A helical surface that mixes acidic, basic and greasy side chains poses an awkward chemical problem: a binder must cover the nonpolar parts while replacing the water it strips from the polar ones. Here the surface belonged to a four helix bundle protein from Lachnospiraceae, and the binder was a nanobody.

Target sequence: MVYPEGKRTEVKGAEPMNQELEMQAMDFAIHVAELVKYLREEGGNFPLCDRLLTAATGLGCDCRAWSREGSGRVLGRALLLTEEIDYVLEIALRAGYLNDKQSRPIREDCKRLRRQLETCAREIRE

Starting nanobody: EVQLVESGGGLVQAGGSLRLSCAASGRTFSTRYMGWFRQAPGKERTFVARIFSSGGSTYYADSVKGRFTISRDNAKNTVYLQMNSLKPEDTAIYYCAAGEIGDYRFKGAYWGQGTQVTVSS

Predicted structure:
Amino acid sequence: MVYPEGKRTEVKGAEPMNQELEMQAMDFAIHVAELVKYLREEGGNFPLCDRLLTAATGLGCDCRAWSREGSGRVLGRALLLTEEIDYVLEIALRAGYLNDKQSRPIREDCKRLRRQLETCAREIRE
Amino acid sequence: EVQLVESGGGLVQAGGSLRLSCAASGRTFSTRYMGWFRQAPGKERTFVARIFSSGGSTYYADSVKGRFTISRDNAKNTVYLQMNSLKPEDTAIYYCAAGEIGDYRFKGAYWGQGTQVTVSS
């Protein structure tokens, strides 16, 4: 999916609406994996590739756990992982492993996921 | 700079099949994503399919899953869209797109001129 659709069907009741988040997080992790493949093979072998991929898969796993269990515990960890991913991507940009055009879409998607996670976390506390 | 030339469009009866081709030339070594979009009359251009150059990773719009297959011949710098079980709703101009690494949404992509596909009932 090139453009994740943020379509929401508001349903009355307490059921978690997390399946879209889980799917978007999986797509995001796949795009990180594609970027890491480039960085390792043609992009100067960026030394933080393993950390980037680990953080992205951890984020996907947390979103999956949230979708299936509804536990707020994993949302806090997922939020921290979005910060780590964005930080590592900024390092790649500033250290010259990526240019702005290469990094911007994935950084924007990371920020979108963080905002969605923040919304989920807020709704649990309310 | 990358030039993209689509071919293979035409008129086909509903239920039929068609194979589109997109030949890429120029500075193709910088592109990692190839894709197909389509635009029906009076509508916005919408995503159809995408392929990552070296991994075989593919993505499809829900409306074409199971019916369309994107593939790539790296030796010929050509990407294909096999369209099966065609419906009148698939009628559109089909555009090939190429994006560099990171541009999986094709925001800064190179575009072809388009090829018309018409599906009659």
């Amino acid at each position: 999916m090139v453009y994740p659709e943020g379509k929401r069907t508001e349903v009355k009741g307490a059921e978690p609406m997390n399946q879209e988040l889980e799917m978007q997080a999986m797509d995001f992790a796949i795009h990180v994996a594609e970027l890491v493949k480039y960085l390792r093979e043609e992009g100067g072998n960026f030394p933080l590739c393993d950390r980037l991929l680990t953080a992205a898969t951890g984020l996907g796993c947390d979103c999956r756990a949230w979708s299936r269990e509804g536990s707020g515990r994993v949302l806090g960890r997922a939020l921290l992982l979005t910060e780590e991913i964005d930080y590592v991507l900024e390092i790649a940009l500033r250290a010259g492993y990526l240019n702005d055009k290469q990094s911007r879409p994935i950084r924007e998607d990371c920020k979108r996921l963080r905002r969605q996670l923040e919304t989920c976390a807020r709704e649990i506390r309310e | 700079e990358v030039q993209l030339v689509e071919s293979g469009g035409g008129l086909v009866q509903a239920g039929g099949s068609l194979r589109l081709s997109c030949a890429a030339s120029g500075r193709t070594f910088s592109t990692r994503y190839m894709g197909w979009f389509r635009q029906a009359p009076g509508k916005e251009r919408t995503f159809v399919a995408r392929i990552f150059s070296s991994g075989g990773s593919t993505y499809y719009a829900d409306s074409v899953k199971g019916r369309f297959t994107i593939s790539r011949d790296n030796a010929k710098n050509t990407v294909y869209l096999q369209m099966n079980s065609l419906k009148p709703e698939d009628t559109a101009i089909y555009y090939c797109a190429a994006g560099e690494i990171g541009d999986y949404r094709f925001k800064g992509a190179y575009w072809g001129q388009g090829t018309q596909v018409t599906v009659s009932s």

All structures and outcomes below came from a prediction model, not from measurement, and real binding may differ. Residues are numbered sequentially along each chain, not by an antibody scheme.

At the start, the nanobody's CDR1 loop met target E34 and E42, while CDR2 reached V2, D27, H31 and E34. CDR3 lay against target H31, L35, Y38 and the helix from Q102 to D109, and also touched V2 and Y3. This design served as the current lead.

The first variant was E100D+Y104W, in CDR3. E100 had only grazed target K101 and Q102, whereas Y104 had packed against H31, P105, I106 and D109, hydrogen bonding to D109 and the P105 backbone. Predicted affinity was higher, and the variant became the current lead. In a shifted pose, D100 hydrogen bonded to target Q102, and W104 to H31 while still packing on H31, P105 and I106. The tyrosine's hydrogen bonds were gone, as was binder R105's packing on target V2. The broad indole or the shorter acid may have outweighed those losses.

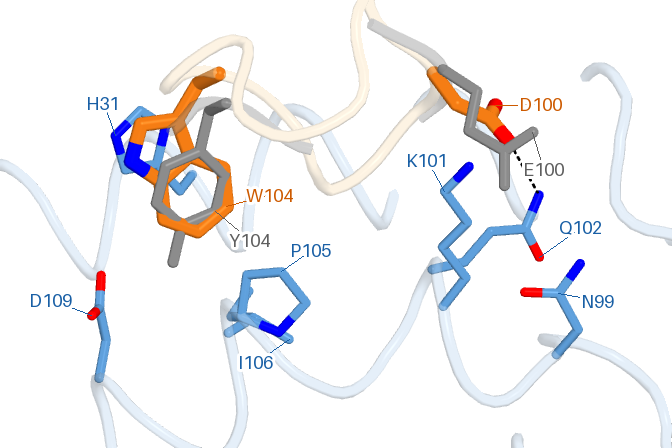
E100D+Y104W near target H31, Q102, P105, I106 and D109, with old side chains gray, new ones orange and target residues blue. Here and below, any dashes link polar atoms that lie close in one sampled model; only those that persist from model to model count as bonds in the text.

Y33R+F52N altered CDR1's Y33, which had packed on and hydrogen bonded to target E34, and CDR2's F52, which had rested on E34 and K37. The modelled grip was greatly loosened. No reliable pose emerged. Although arginine can pair with glutamate, the rings may have supplied a shape that these polar replacements could not.

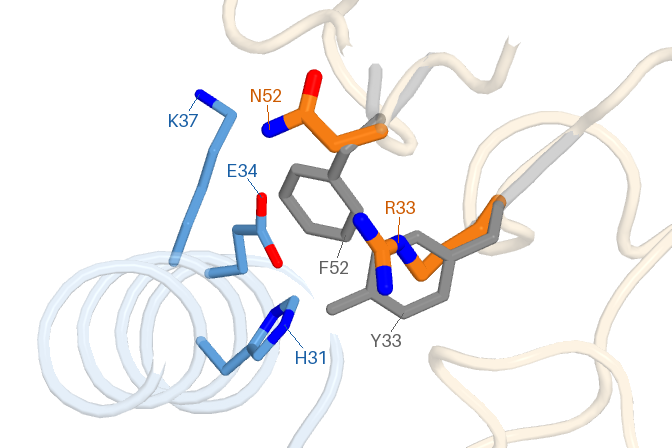
Y33R+F52N laid onto the earlier design's pose, beside target H31, E34 and K37.

G55S+G102L+W104Y changed G55, which had no stable contact, G102, which brushed target Q102 and P105, and W104, on H31, P105 and I106. Predicted recognition was far poorer, and the model could not place the binder with confidence. Tyrosine at 104 had been workable in the starting design, so suspicion fell on the glycine replacements, particularly a leucine so near the target helix.

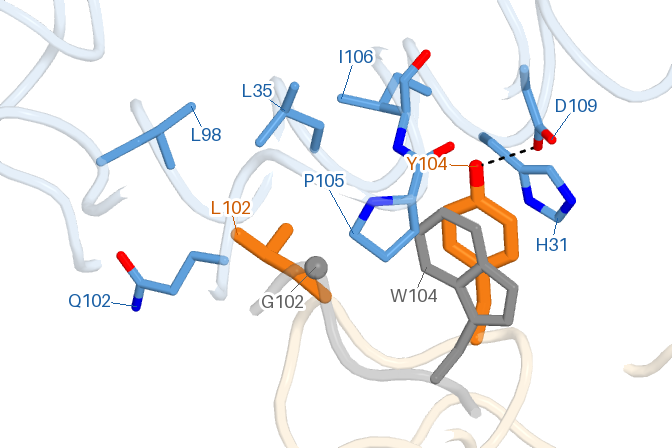
W104Y and G102L among target H31, L35, Q102, P105, I106 and D109.

R32Y+F52S replaced R32, which had packed on target Y38 and formed a salt bridge with E42, and F52, the ring against E34 and K37. The computed result was a large impairment. The binder shifted, and Y32 found no steady partner. Binder S52 and S54 hydrogen bonded to target E34 and Y33 packed on H31, but the Y33–E34 packing and the S57–E34 and D100–Q102 hydrogen bonds disappeared. New hydrogen bonds apparently could not repay the loss of a charge pair and a ring.

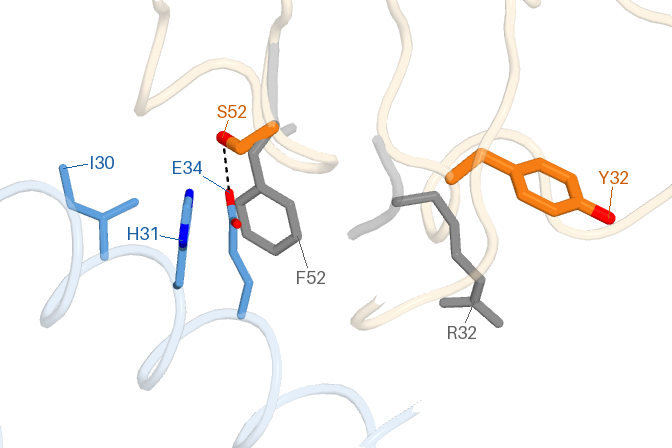
R32Y+F52S, with the old binder laid onto the new pose near target I30, H31 and E34.

The next change was G102M+W104L, at the glycine skirting target Q102 and P105 and the tryptophan covering H31, P105 and I106. The expected hold was much looser, with no trustworthy pose. Leucine cannot donate the indole's hydrogen bond, and methionine may have crowded the loop.

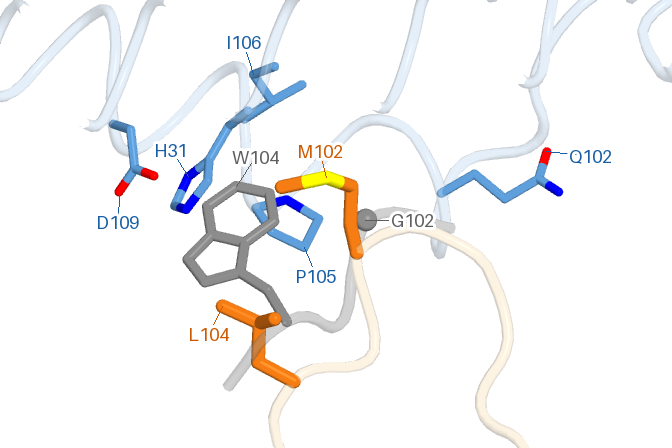
G102M+W104L beside target H31, Q102, P105, I106 and D109.

R50L+F52P+G102P combined mutations at CDR2's R50, by now only grazing target H31, at F52, on E34 and K37, and at G102, near Q102 and P105. Predicted affinity fell far below the current lead's. The model settled on no convincing complex. Proline restricts the backbone and removes an amide hydrogen, so either loop could have been distorted.

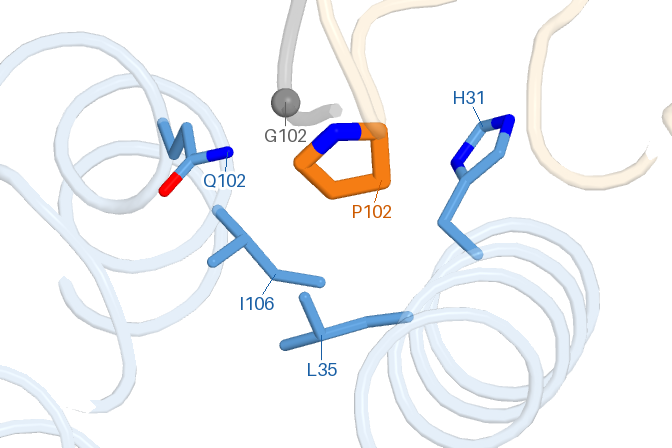
G102P near target H31, L35, Q102 and I106.

The binder was then altered by S30A+F52L. CDR1's S30 had scarcely reached target E42, while F52 had lain against E34 and K37. The modelled grip weakened sharply. In a shifted pose, A30 had no lasting contact and L52 merely skimmed target I30, H31 and E34. Binder S53 gained a hydrogen bond to E34 and W104 engaged D109, but Y33 and S57 lost their hydrogen bonds to E34, and D100 its bond to Q102. Hydrophobicity alone seemed insufficient at position 52.

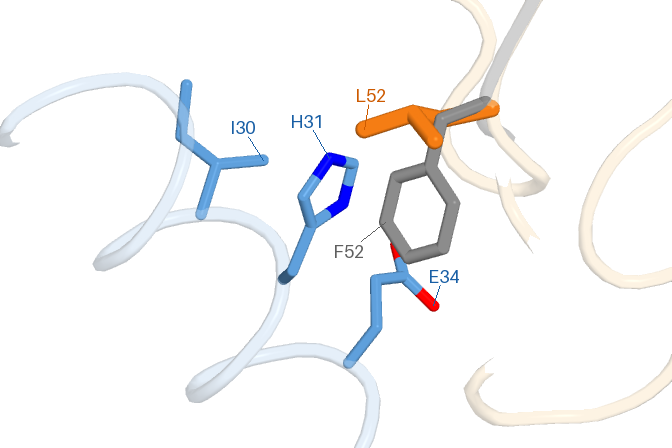
F52L near target I30, H31 and E34, with the old binder laid onto the new pose.

Y33L+F52W changed both rings that packed on target E34, including the tyrosine that hydrogen bonded to it. Computed recognition was much poorer, and the binder's placement was uncertain. Leucine lacked the hydroxyl, and tryptophan, though aromatic, may have been too bulky.

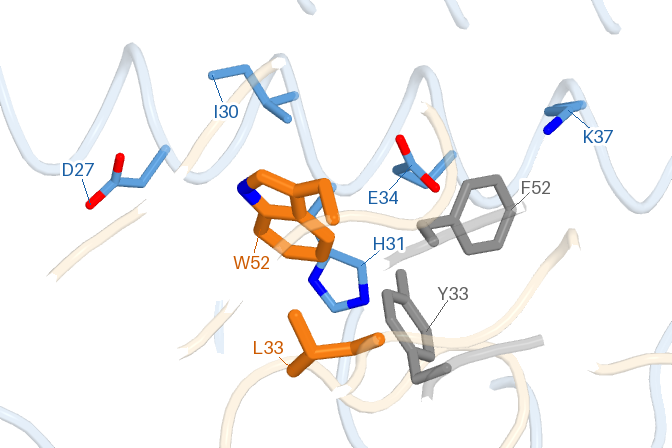
Y33L+F52W beside target D27, I30, H31, E34 and K37.

T31N+S53D+G108S touched all three loops. T31 had packed on target K37 and Y38 and hydrogen bonded to E42, S53 had lightly met K37, and G108 had no steady contact. The prediction was an improvement, and this became the current lead. N31 hydrogen bonded to target K37, E41 and E42 and packed on Y38 and E42, D53 formed a salt bridge with K37, and S108 stayed unengaged. An amide both donates and accepts hydrogen bonds, which plausibly suited this mixed-charge patch, as did an acid facing lysine. The individual contributions could not be separated.

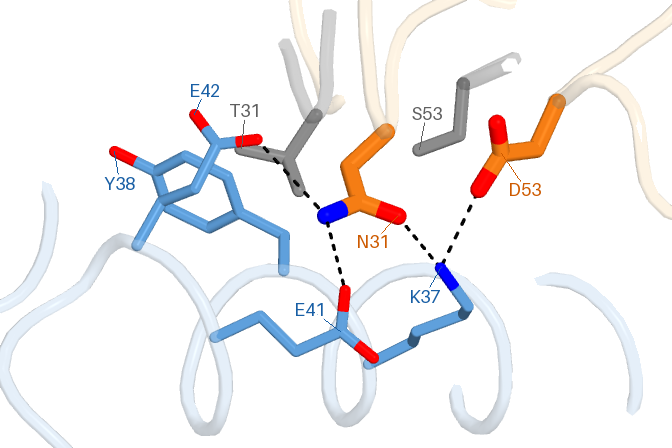
T31N+S53D with target K37, Y38, E41 and E42.

S30F+T58S changed S30, at the fringe of target E42, and CDR2's T58, which had no stable partner. The expected hold was about the same, so the current lead stayed. F30 still only brushed E42 and S58 remained free, suggesting that both positions were peripheral.

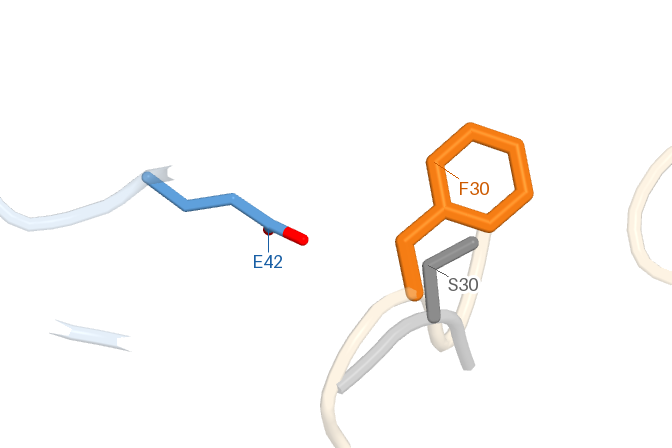
S30F beside target E42.

Y59F+G102A removed the hydroxyl from CDR2's Y59, which packed on target V2, and added a methyl to G102, beside Q102 and P105. Predicted affinity was far lower. F59 packed on target P4 instead, A102 made only glancing contact, and framework E44 gained a hydrogen bond to the target's M1 backbone. Meanwhile, D100 lost its hydrogen bond to Q102 and I101 its packing on L35. Since both neighbor position 102, even a methyl there may have disturbed CDR3, though Y59F could also have contributed.

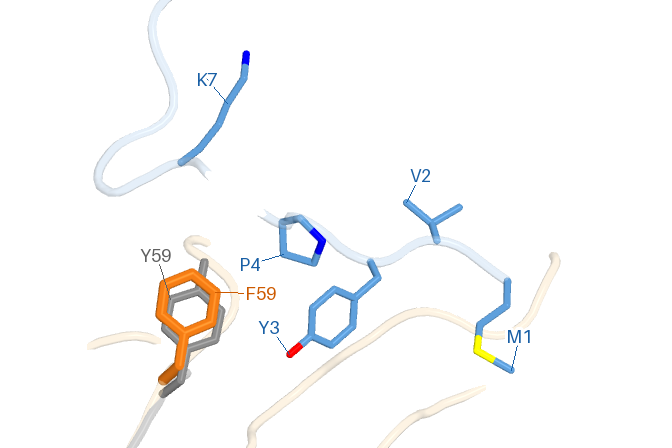
Y59F near target M1, V2, Y3, P4 and K7.

N31T+Y33W+W104R altered the residues hydrogen bonded, respectively, to the target's K37/E41/E42 patch, to E34 and to H31. The modelled grip was far weaker, with no dependable pose. Threonine had been tolerated earlier, so the likelier causes were an oversized ring at 33 or a charge replacing the indole over target P105 and I106.

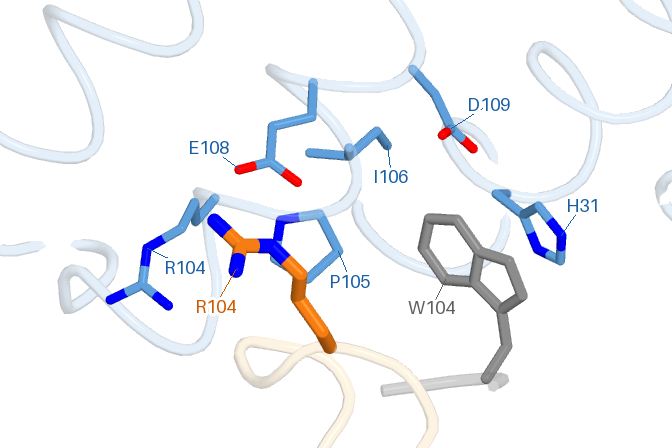
W104R laid onto the earlier design's pose, near target H31, P105, I106, E108 and D109.

F52G+Y59M replaced the CDR2 rings resting on target E34 and K37 and on V2. Predicted recognition was much poorer, and no pose could be trusted. Glycine presumably left a gap, while flexible methionine may have been a poor substitute for a flat ring.

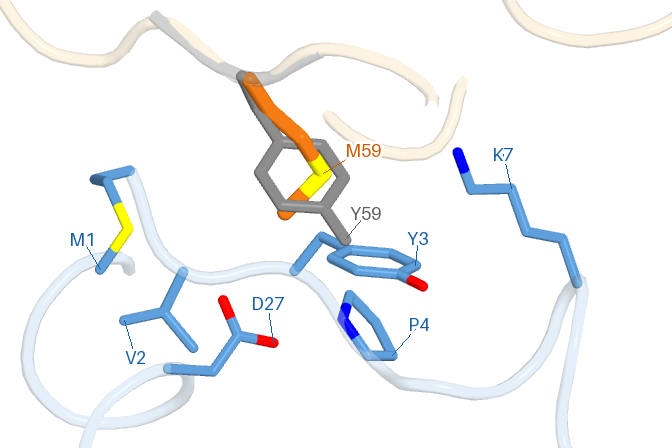
Y59M laid onto the earlier design's pose, near target M1, V2, Y3, P4, K7 and D27.

Y33F+F52I+Y59S changed the tyrosine bonded to target E34, the phenylalanine on E34 and K37, and the tyrosine on V2. The computed effect was a severe impairment. Without a confident structure, the missing hydroxyl at 33 could not be distinguished from the missing rings as a cause.

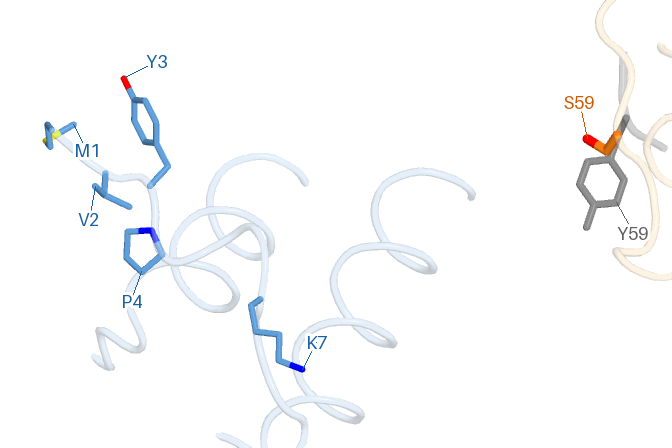
Y59S beside target M1, V2, Y3, P4 and K7.

F52V+Y59H again changed the residues lying on target E34 and K37 and on V2. The expected hold was looser, though the drop was less steep than with other variants at 52. In a shifted pose, V52 kept E34 but not K37, and H59 had no steady contact. Reduced packing probably explained the loss, but the contacts did not explain why it was milder.

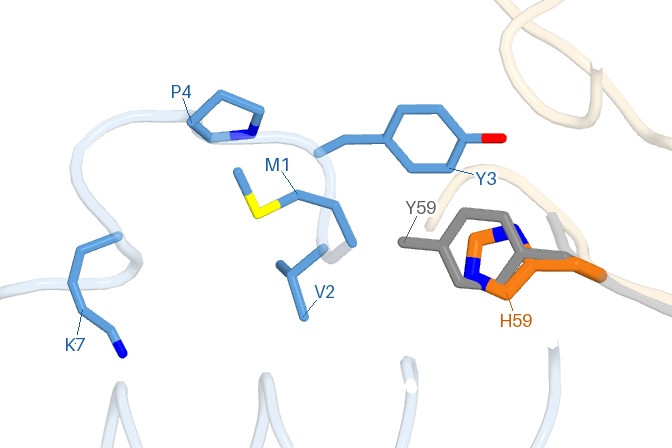
F52V+Y59H, showing position 59 near target M1, V2, Y3, P4 and K7.

The best design carried T31N+S53D+E100D+Y104W+G108S. It was predicted to bind far better than the start, with a confidently modelled interface.

Final nanobody: EVQLVESGGGLVQAGGSLRLSCAASGRTFSNRYMGWFRQAPGKERTFVARIFDSGGSTYYADSVKGRFTISRDNAKNTVYLQMNSLKPEDTAIYYCAAGDIGDWRFKSAYWGQGTQVTVSS

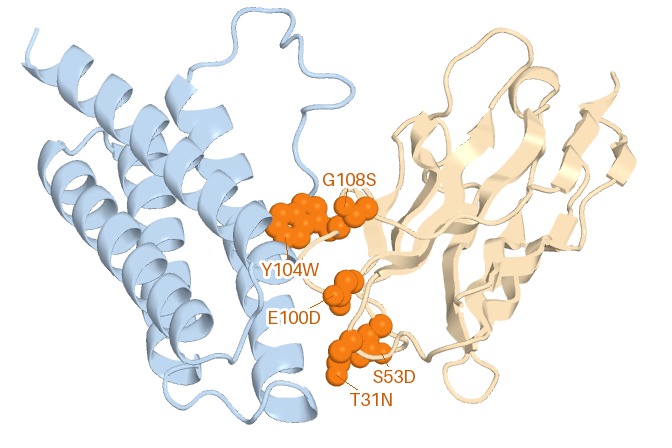
The whole final complex, with the target pale blue, the binder pale orange and side chains that differ from the start as orange spheres.

The predictions favored a binder that surrounded target E34 with the rings of Y33 and F52 and the hydroxyls of Y33 and S57. Further along that helix, they favored an amide at binder position 31 for K37, E41 and E42, arginine at 32 for E42, and an acid at 53 for K37. In CDR3, the preferred set was a short acid at 100 for target Q102, hydrophobic I101 against L35 and Y38, and tryptophan at 104 over H31, P105 and I106. Binder R105 paired with target D109 despite the nearby like charge of R112, though neither it nor I101 nor S57 was varied. Binder Y59 covered target V2, while positions 30 and 58 appeared tolerant.

The changes to avoid were replacing Y33, F52 or Y59, giving up R32 or W104, and adding any side chain to G102, however slight that glycine's contacts looked. Because mutations always came in combination, these warnings rested on patterns across variants, most consistently at 33, 52, 59 and 102, and not on isolated effects.